# Side-chain substitutions in a minibinder against a DUF4189 protein

This site asks a binder to cover greasy and charged surfaces at once. The target, a DUF4189 domain-containing protein from Pseudomonadota, presents nonpolar and aromatic side chains on its strands, flanked by a lysine-bearing loop and a helix carrying both charges. All structures and outcomes here are model predictions, and none has been checked by experiment.

Target: MHFFGSQAHAQMACPSGWIPYSATSCGPAPNSQQSPKPRDRGAPLQLGSRWGAIATDGVKGVLGTATGERSEQGAAGKALADCQAKGGTPCKLQISYANGCGAMIVGGRGFSTAYAGTKEEAIQRAMAVCRSDGDTECHVYYTDCSLPRRDP

Starting binder, a 69-residue minibinder: MRRRIYRELARRFRRAARGGLSLEEAREFIRLAQERFPDLPVTPEQLAKFKNPEEVRFFFEAVARRLLA

Backbone model:
């Protein structure tokens, strides 16, 4: 049973701008989106940032998610807790993102995640990464959005 | 030897994963599989806190991979 990030075949070598999140996965730096680009998208004026996150146990096949959180740490904690409540042991944070949409694509040899302003773009970006390794079995396993909102 | 049975189960889980099952349908699928194969290493209770059908696909594909390993 194997789940890899796009470049996880090079052990813990991560793509430029990424850091290891686990022994077998890479992700964006802790205060940022999932790719080598500006940290979060920033909320429009008059709105507060909202964070989302994706956590998994790839062996047991459980997915934990969070959206609409006011902080990255809150989103990550909720995604991990959600994964654990579904029986994941261990659960690993795969990405966190703000003010946009995340997607997770899983293929035959690994997985990829991406963040963009829309679900469609996030899916396209993650799918492209998955397919760039020659993987022909890439599938969307999750997408959702955390968009800026007015504070209550 | 149960290798042929596990290959058949794995195919069924993979097929079900792609079938767009609701969470209730997925629990029923597991329950029926348990009745036929009491040694099945999954239970319907494992889906109790799942929120949406995408989670079923991820889970069922993982079960299939474990059955083939």
């Amino acid at each position: 049973m194997h789940f890899f990030g796009s470049q996880a075949h090079a052990q813990m070598a991560c793509p430029s701008g990424w850091i290891p999140y686990s022994a077998t996965s890479c992700g964006p730096a802790p205060n940022s989106q999932q790719s080598p680009k500006p940290r979060d998208r920033g909320a429009p004026l008059q709105l507060g940032s909202r964070w989302g996150a994706i956590a998994t146990d790839g062996v047991k096949g459980v997915l934990g998610t969070a959206t609409g959180e006011r902080s990255e740490q809150g989103a990550a904690g909720k995604a991990l807790a959600d994964c654990q409540a579904k029986g994941g042991t261990p659960c690993k944070l795969q990405i966190s993102y703000a003010n946009g949409c995340g997607a997770m694509i899983v293929g035959g040899r690994g997985f990829s995640t991406a963040y963009a302003g829309t679900k469609e773009e996030a899916i396209q970006r993650a799918m492209a990464v998955c397919r760039s390794d020659g993987d022909t079995e890439c599938h969307v396993y999750y997408t959702d959005c955390s968009l800026p909102r007015r504070d209550p | 030897m149960r290798r042929r049975i596990y290959r058949e189960l794995a195919r069924r889980f993979r097929r079900a994963a792609r079938g767009g099952l609701s969470l209730e349908e997925a629990r029923e699928f597991i329950r029926l599989a348990q009745e036929r194969f009491p040694d099945l290493p999954v239970t319907p209770e494992q889906l109790a806190k799942f929120k949406n059908p995408e989670e079923v696909r991820f889970f069922f594909e993982a079960v299939a991979r474990r059955l083939l390993a």

The starting binder is the first running best. Residues belong to the binder unless labelled as the target's.

## Design 1: R14L, F58M, E61M, R65Q

On helix 4, F58 packs against target T56, G61, V62, L63, M104, V106 and Y141, E61 hydrogen-bonds to target Y141, and R65 grazes target G58. R14, on helix 1, has no steady contact. The design ranks far worse, with no reliable pose. Flexible methionine may fill the nonpolar patch less well than a ring, though any of the substitutions could contribute.

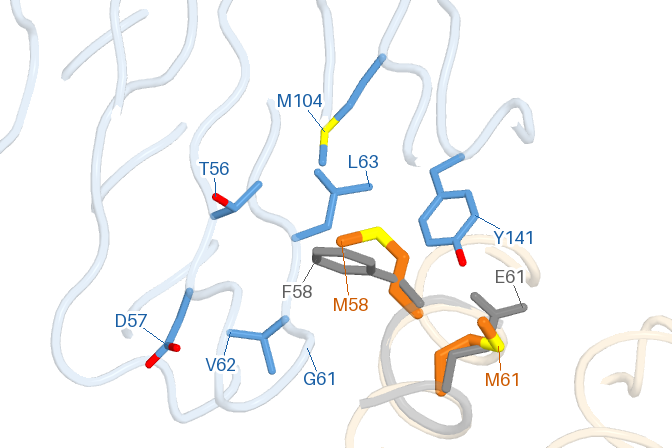
F58M and E61M overlaid on the earlier pose near target V62, M104 and Y141, with old side chains gray, new ones orange and target residues blue. Throughout, dashed lines are the polar contacts of just the one model drawn; only those that persist from model to model count as bonds in the text.

## Design 2: R14K, K49D, R57I, R65I

K49, on helix 3, rests on target A85, while R57, on helix 4, packs against target H139 and Y141 and hydrogen-bonds to the histidine. R14 and R65 make little or no contact. Together the substitutions are predicted to destabilize the complex greatly, leaving its geometry uncertain. One possible cost is placing aspartate near the helix that carries target D82.

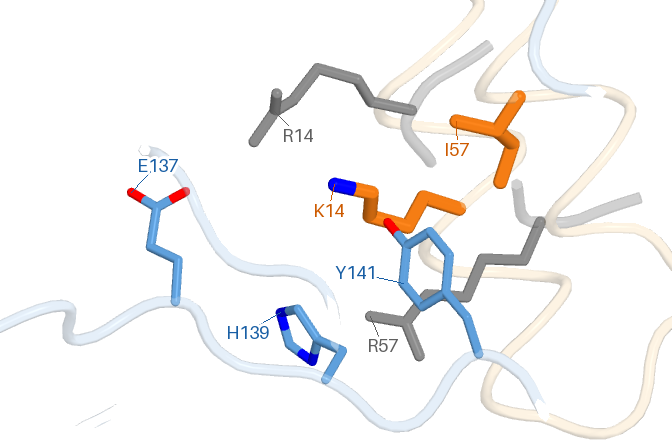
R57I and R14K overlaid on the earlier pose, with target E137, H139 and Y141.

## Design 3: F50W, K51I, E54D, R66M

In the loop before helix 4, F50 packs against target K86 and K51 forms a salt bridge with target D82. E54 and R66 only brush target Y141 and V59, respectively. This combination ranks far worse and cannot be placed with confidence. Isoleucine cannot keep the salt bridge, and tryptophan may crowd the loop.

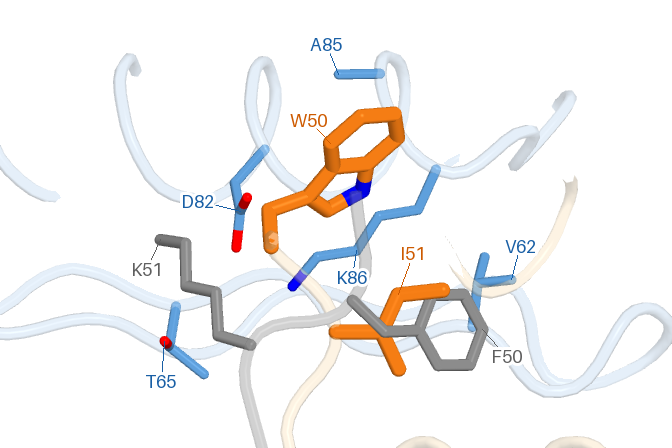
F50W and K51I overlaid on the earlier pose beside target D82, A85 and K86.

## Design 4: E35R

E35 sits on helix 2 without a steady target contact. Reversing its charge leaves the ranking about the same. Arginine finds no lasting partner either, which probably explains the indifference, and the starting binder remains the running best.

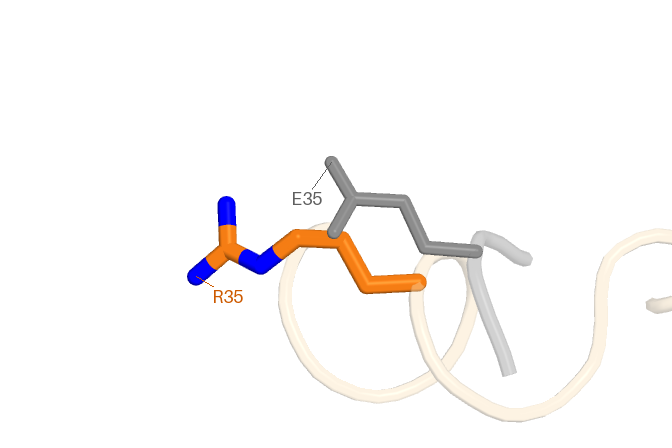
E35R, with no target residue near enough to draw.

## Design 5: E55N, F58M, A62L, R66K

Along helix 4, E55 forms a salt bridge with target K86, F58 covers the nonpolar patch, A62 lies against target K60 and R66 skims target V59. The result ranks far worse, without a dependable pose. Losing a charge pair, losing the ring and adding bulk beside the target loop are all plausible causes.

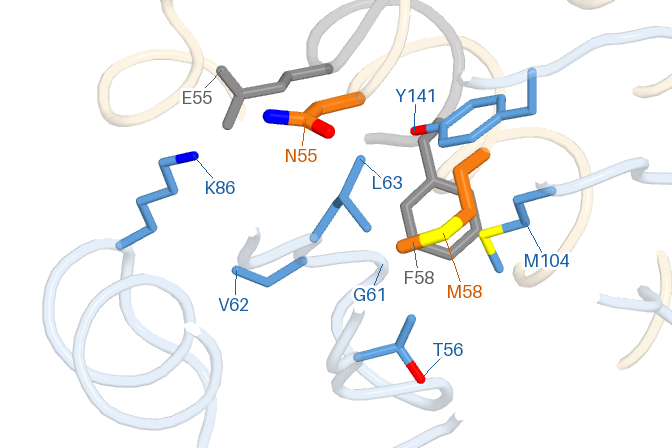
F58M and E55N with target V62, L63, K86, M104 and Y141.

## Design 6: E8R, K49L, E54G, A62G

E8, on helix 1, has no steady contact. K49 touches target A85, A62 touches target K60, and E54 just reaches target Y141. These substitutions are predicted to stabilize the complex, and all are carried into the new running best.

L49 packs against both target A85 and K86, plausibly because leucine suits the lysine's hydrocarbon stem without repelling its charge. G62 lies lightly along target V59, K60 and G61, and R66 now packs against target K60, suggesting a closer approach. G54 still grazes target Y141, R8 stays unengaged, and R57 loses its hydrogen bond to target H139. The credit cannot be divided.

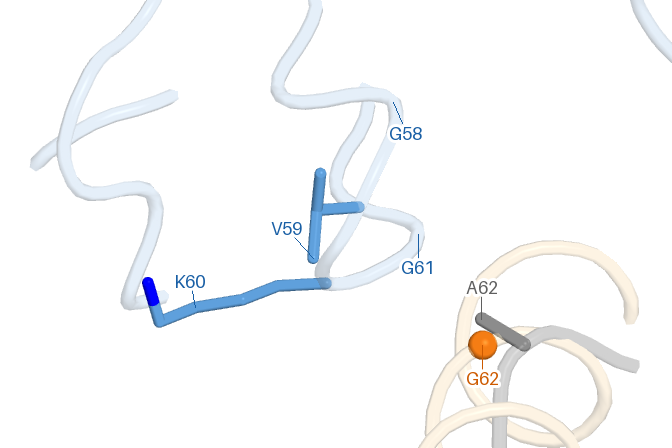
A62G beside target G58, V59, K60 and G61.

## Design 7: R57L, V63A

R57 now packs against and hydrogen-bonds to target Y141, while V63, on helix 4, brushes target K60. The pair ranks better and is kept. L57 preserves the packing, A63 remains peripheral, and R18 on helix 1 gains a hydrogen bond to target H139. Leucine may cover the tyrosine adequately while leaving room for R18, although neither substitution is tested alone.

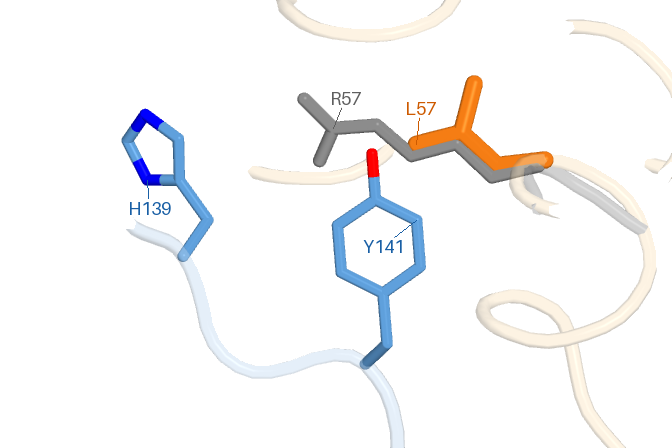
R57L beside target H139 and Y141.

## Design 8: F59Q, G62D

F59, on helix 4, makes a backbone-to-backbone hydrogen bond with target G61 and packs against target V62. G62 skirts the target loop. A large destabilization is predicted, and no pose is trustworthy. Glutamine could keep the backbone bond, so likelier costs are the missing ring or an aspartate squeezed against the loop.

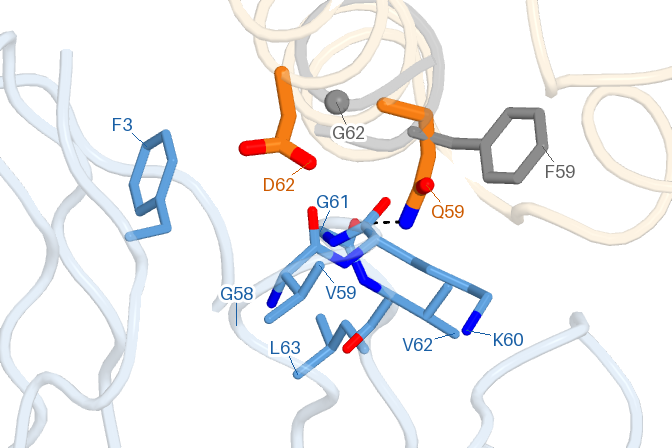
F59Q and G62D with target V59, K60, G61 and V62.

## Design 9: Q46L

Q46, on helix 3, hydrogen-bonds to the backbone of target K86. Leucine here ranks better and joins the running best. L46 packs against that same lysine, while K51 gains a hydrogen bond to the backbone of target T65 and N52 meets target Y142. Nonpolar cover for the lysine stem appears to be worth more than an exposed hydrogen bond that water could replace.

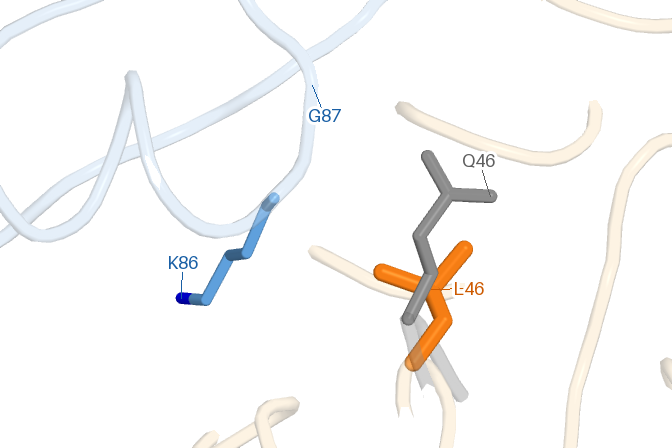
Q46L beside target K86 and G87.

## Design 10: F13N

F13, on helix 1, has no steady contact with the target. With asparagine, the design ranks far worse and has no credible pose. Interface contacts do not explain this, but the ring may support the binder's own fold.

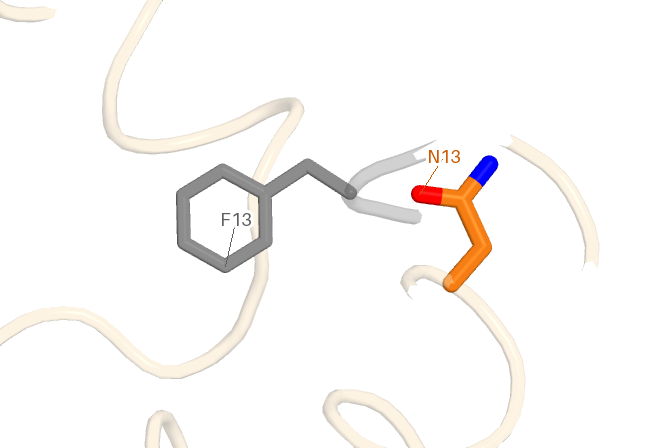
F13N overlaid on the earlier pose, with no target residue near enough to draw.

## Design 11: L46Q, G54A, E61Y, G62Q

L46 packs against target K86, and E61 both packs against and hydrogen-bonds to target Y141. G54 grazes that tyrosine, and G62 the target loop. The set is predicted to destabilize the complex severely, and its placement is unresolved. It undoes the gain from design 9, removes the carboxylate at 61 and may crowd position 62.

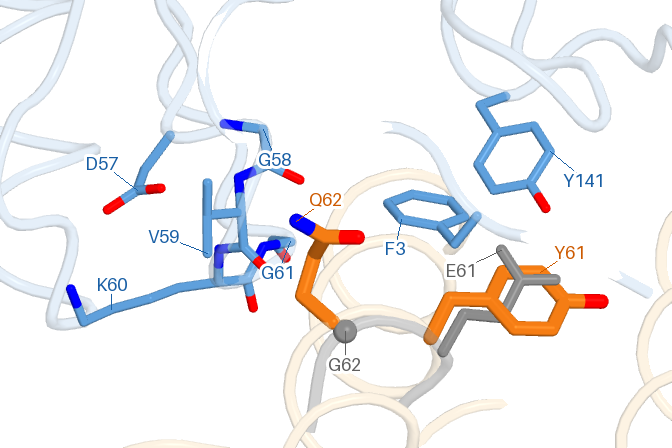
E61Y and G62Q overlaid on the earlier pose near target V59, K60, G61 and Y141.

## Design 12: F50Y, F58Y, R65L, R66Y

F50 packs against target K86, and F58 fills the nonpolar patch, now including target F111. R65 hydrogen-bonds to the backbone of target V59, and R66 leans on target K60. The ranking is far worse, with no convincing pose. A hydroxyl at 58 may be buried without a partner, and leucine cannot make the side-chain hydrogen bond of R65.

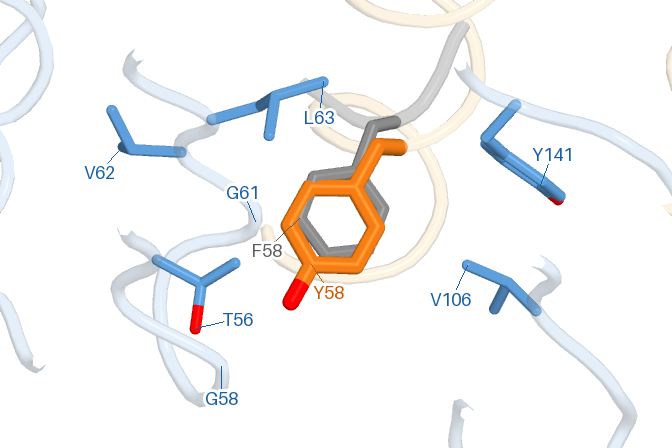
F58Y among target T56, V62, L63, V106 and Y141.

## Design 13: L49M, E55Q, A63L, R66K

L49 packs against target A85 and K86. E55 touches target L63 and pairs with target K86, despite the nearby like charge of target D82. A63 grazes target K60, and R66 packs against it. The design ranks worse.

The binder adopts a different pose, with M49 on target G108 and R109 and Q55 on target G110. L63 packs against target H139 and makes a backbone hydrogen bond to it, while K66 just reaches it. Losing the salt bridge may help release the original arrangement.

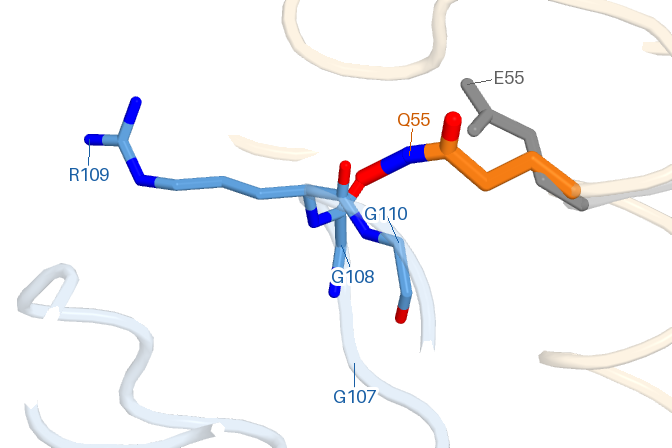
E55Q near target G108, R109 and G110, with the old binder overlaid on the new pose.

## Design 14: R4E, R7E, F59Y

R4 and R7, on helix 1, have no steady contacts, and F59 bonds through its backbone to target G61. The predicted effect is strongly destabilizing. The pose shifts: Y59 only brushes target K60 and G61, N52 leaves target Y142, and E61 stops packing against target Y141. Neither glutamate engages the target, so any harm from the charge reversals would be indirect.

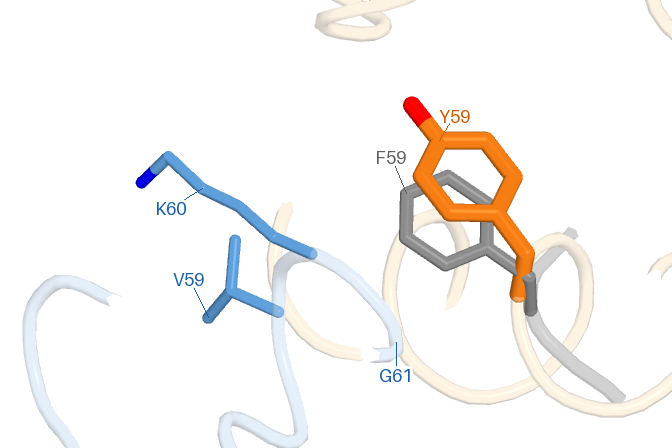
F59Y near target V59, K60 and G61, with the old binder overlaid on the new pose.

## Design 15: R2T, A17V, F59Y

R2, near the N terminus, and A17, on helix 1, lack steady contacts, while F59 holds its backbone bond to target G61. This design ranks better and becomes the running best.

Y59 keeps the bond and packs against target V62. R66 gains target V59, N52 loses target Y142, and T2 and V17 remain unengaged. Tyrosine can evidently fit, which points to the charge reversals as the trouble in design 14, without showing that it drives this gain.

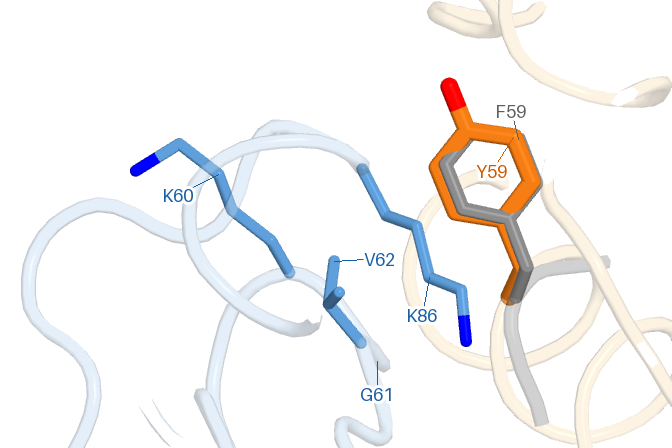
F59Y with target K60, G61, V62 and K86.

## Design 16: Y59R

Y59 packs against target V62 and bonds to the backbone of target G61. Arginine ranks far worse, yielding no reliable pose. Since it could form the same backbone bond, the side chain seems decisive: a ring may seat better here than a flexible positive charge close to target K86.

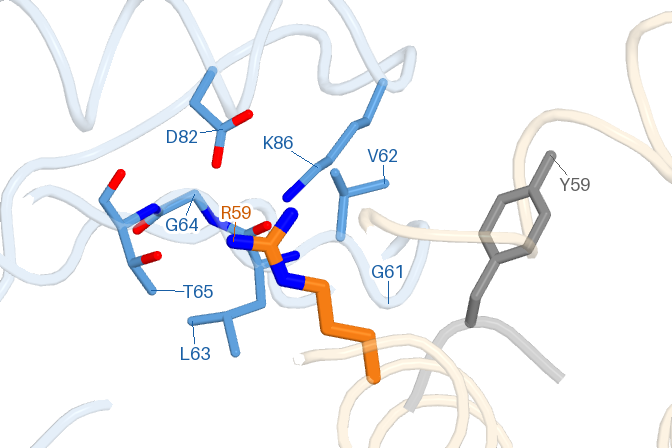
Y59R overlaid on the earlier pose near target G61, V62, D82 and K86.

## What this target wants from a binder

Design 15 is the overall best, ranking far better than the start with a confidently predicted interface. It carries R2T, E8R, A17V, Q46L, K49L, E54G, R57L, F59Y, A62G and V63A.

Final binder: MTRRIYRRLARRFRRAVRGGLSLEEAREFIRLAQERFPDLPVTPELLALFKNPGEVLFYFEGAARRLLA

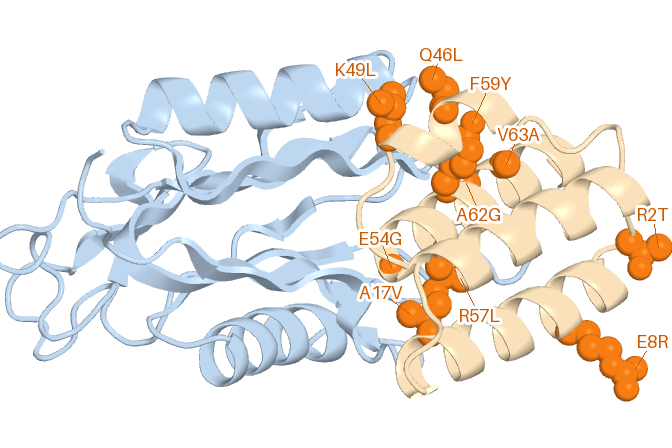
The final complex, with the target pale blue, the binder pale orange and side chains that differ from the start as orange spheres.

The predictions favor an aromatic center, with F58 on the patch around target V62, M104, V106, F111 and Y141, and phenylalanine or tyrosine at 59, whose backbone bonds to target G61. Around target K86 they favor nonpolar L46, L49 and F50, with acidic E55 meeting its charge and basic K51 pairing with target D82. L57 and E61 hold target Y141, R18 bonds to target H139, and R65 and R66 line the target loop from G58 to K60, where position 62 appears best kept small.

The clearest things to avoid, each isolated by a single substitution, are arginine at 59, asparagine at 13 and a return to glutamine at 46. Replacing F58, enlarging position 62, removing either salt bridge and making positions 4 and 7 acidic also accompany worse predictions, but only in combinations, so those cautions are less certain.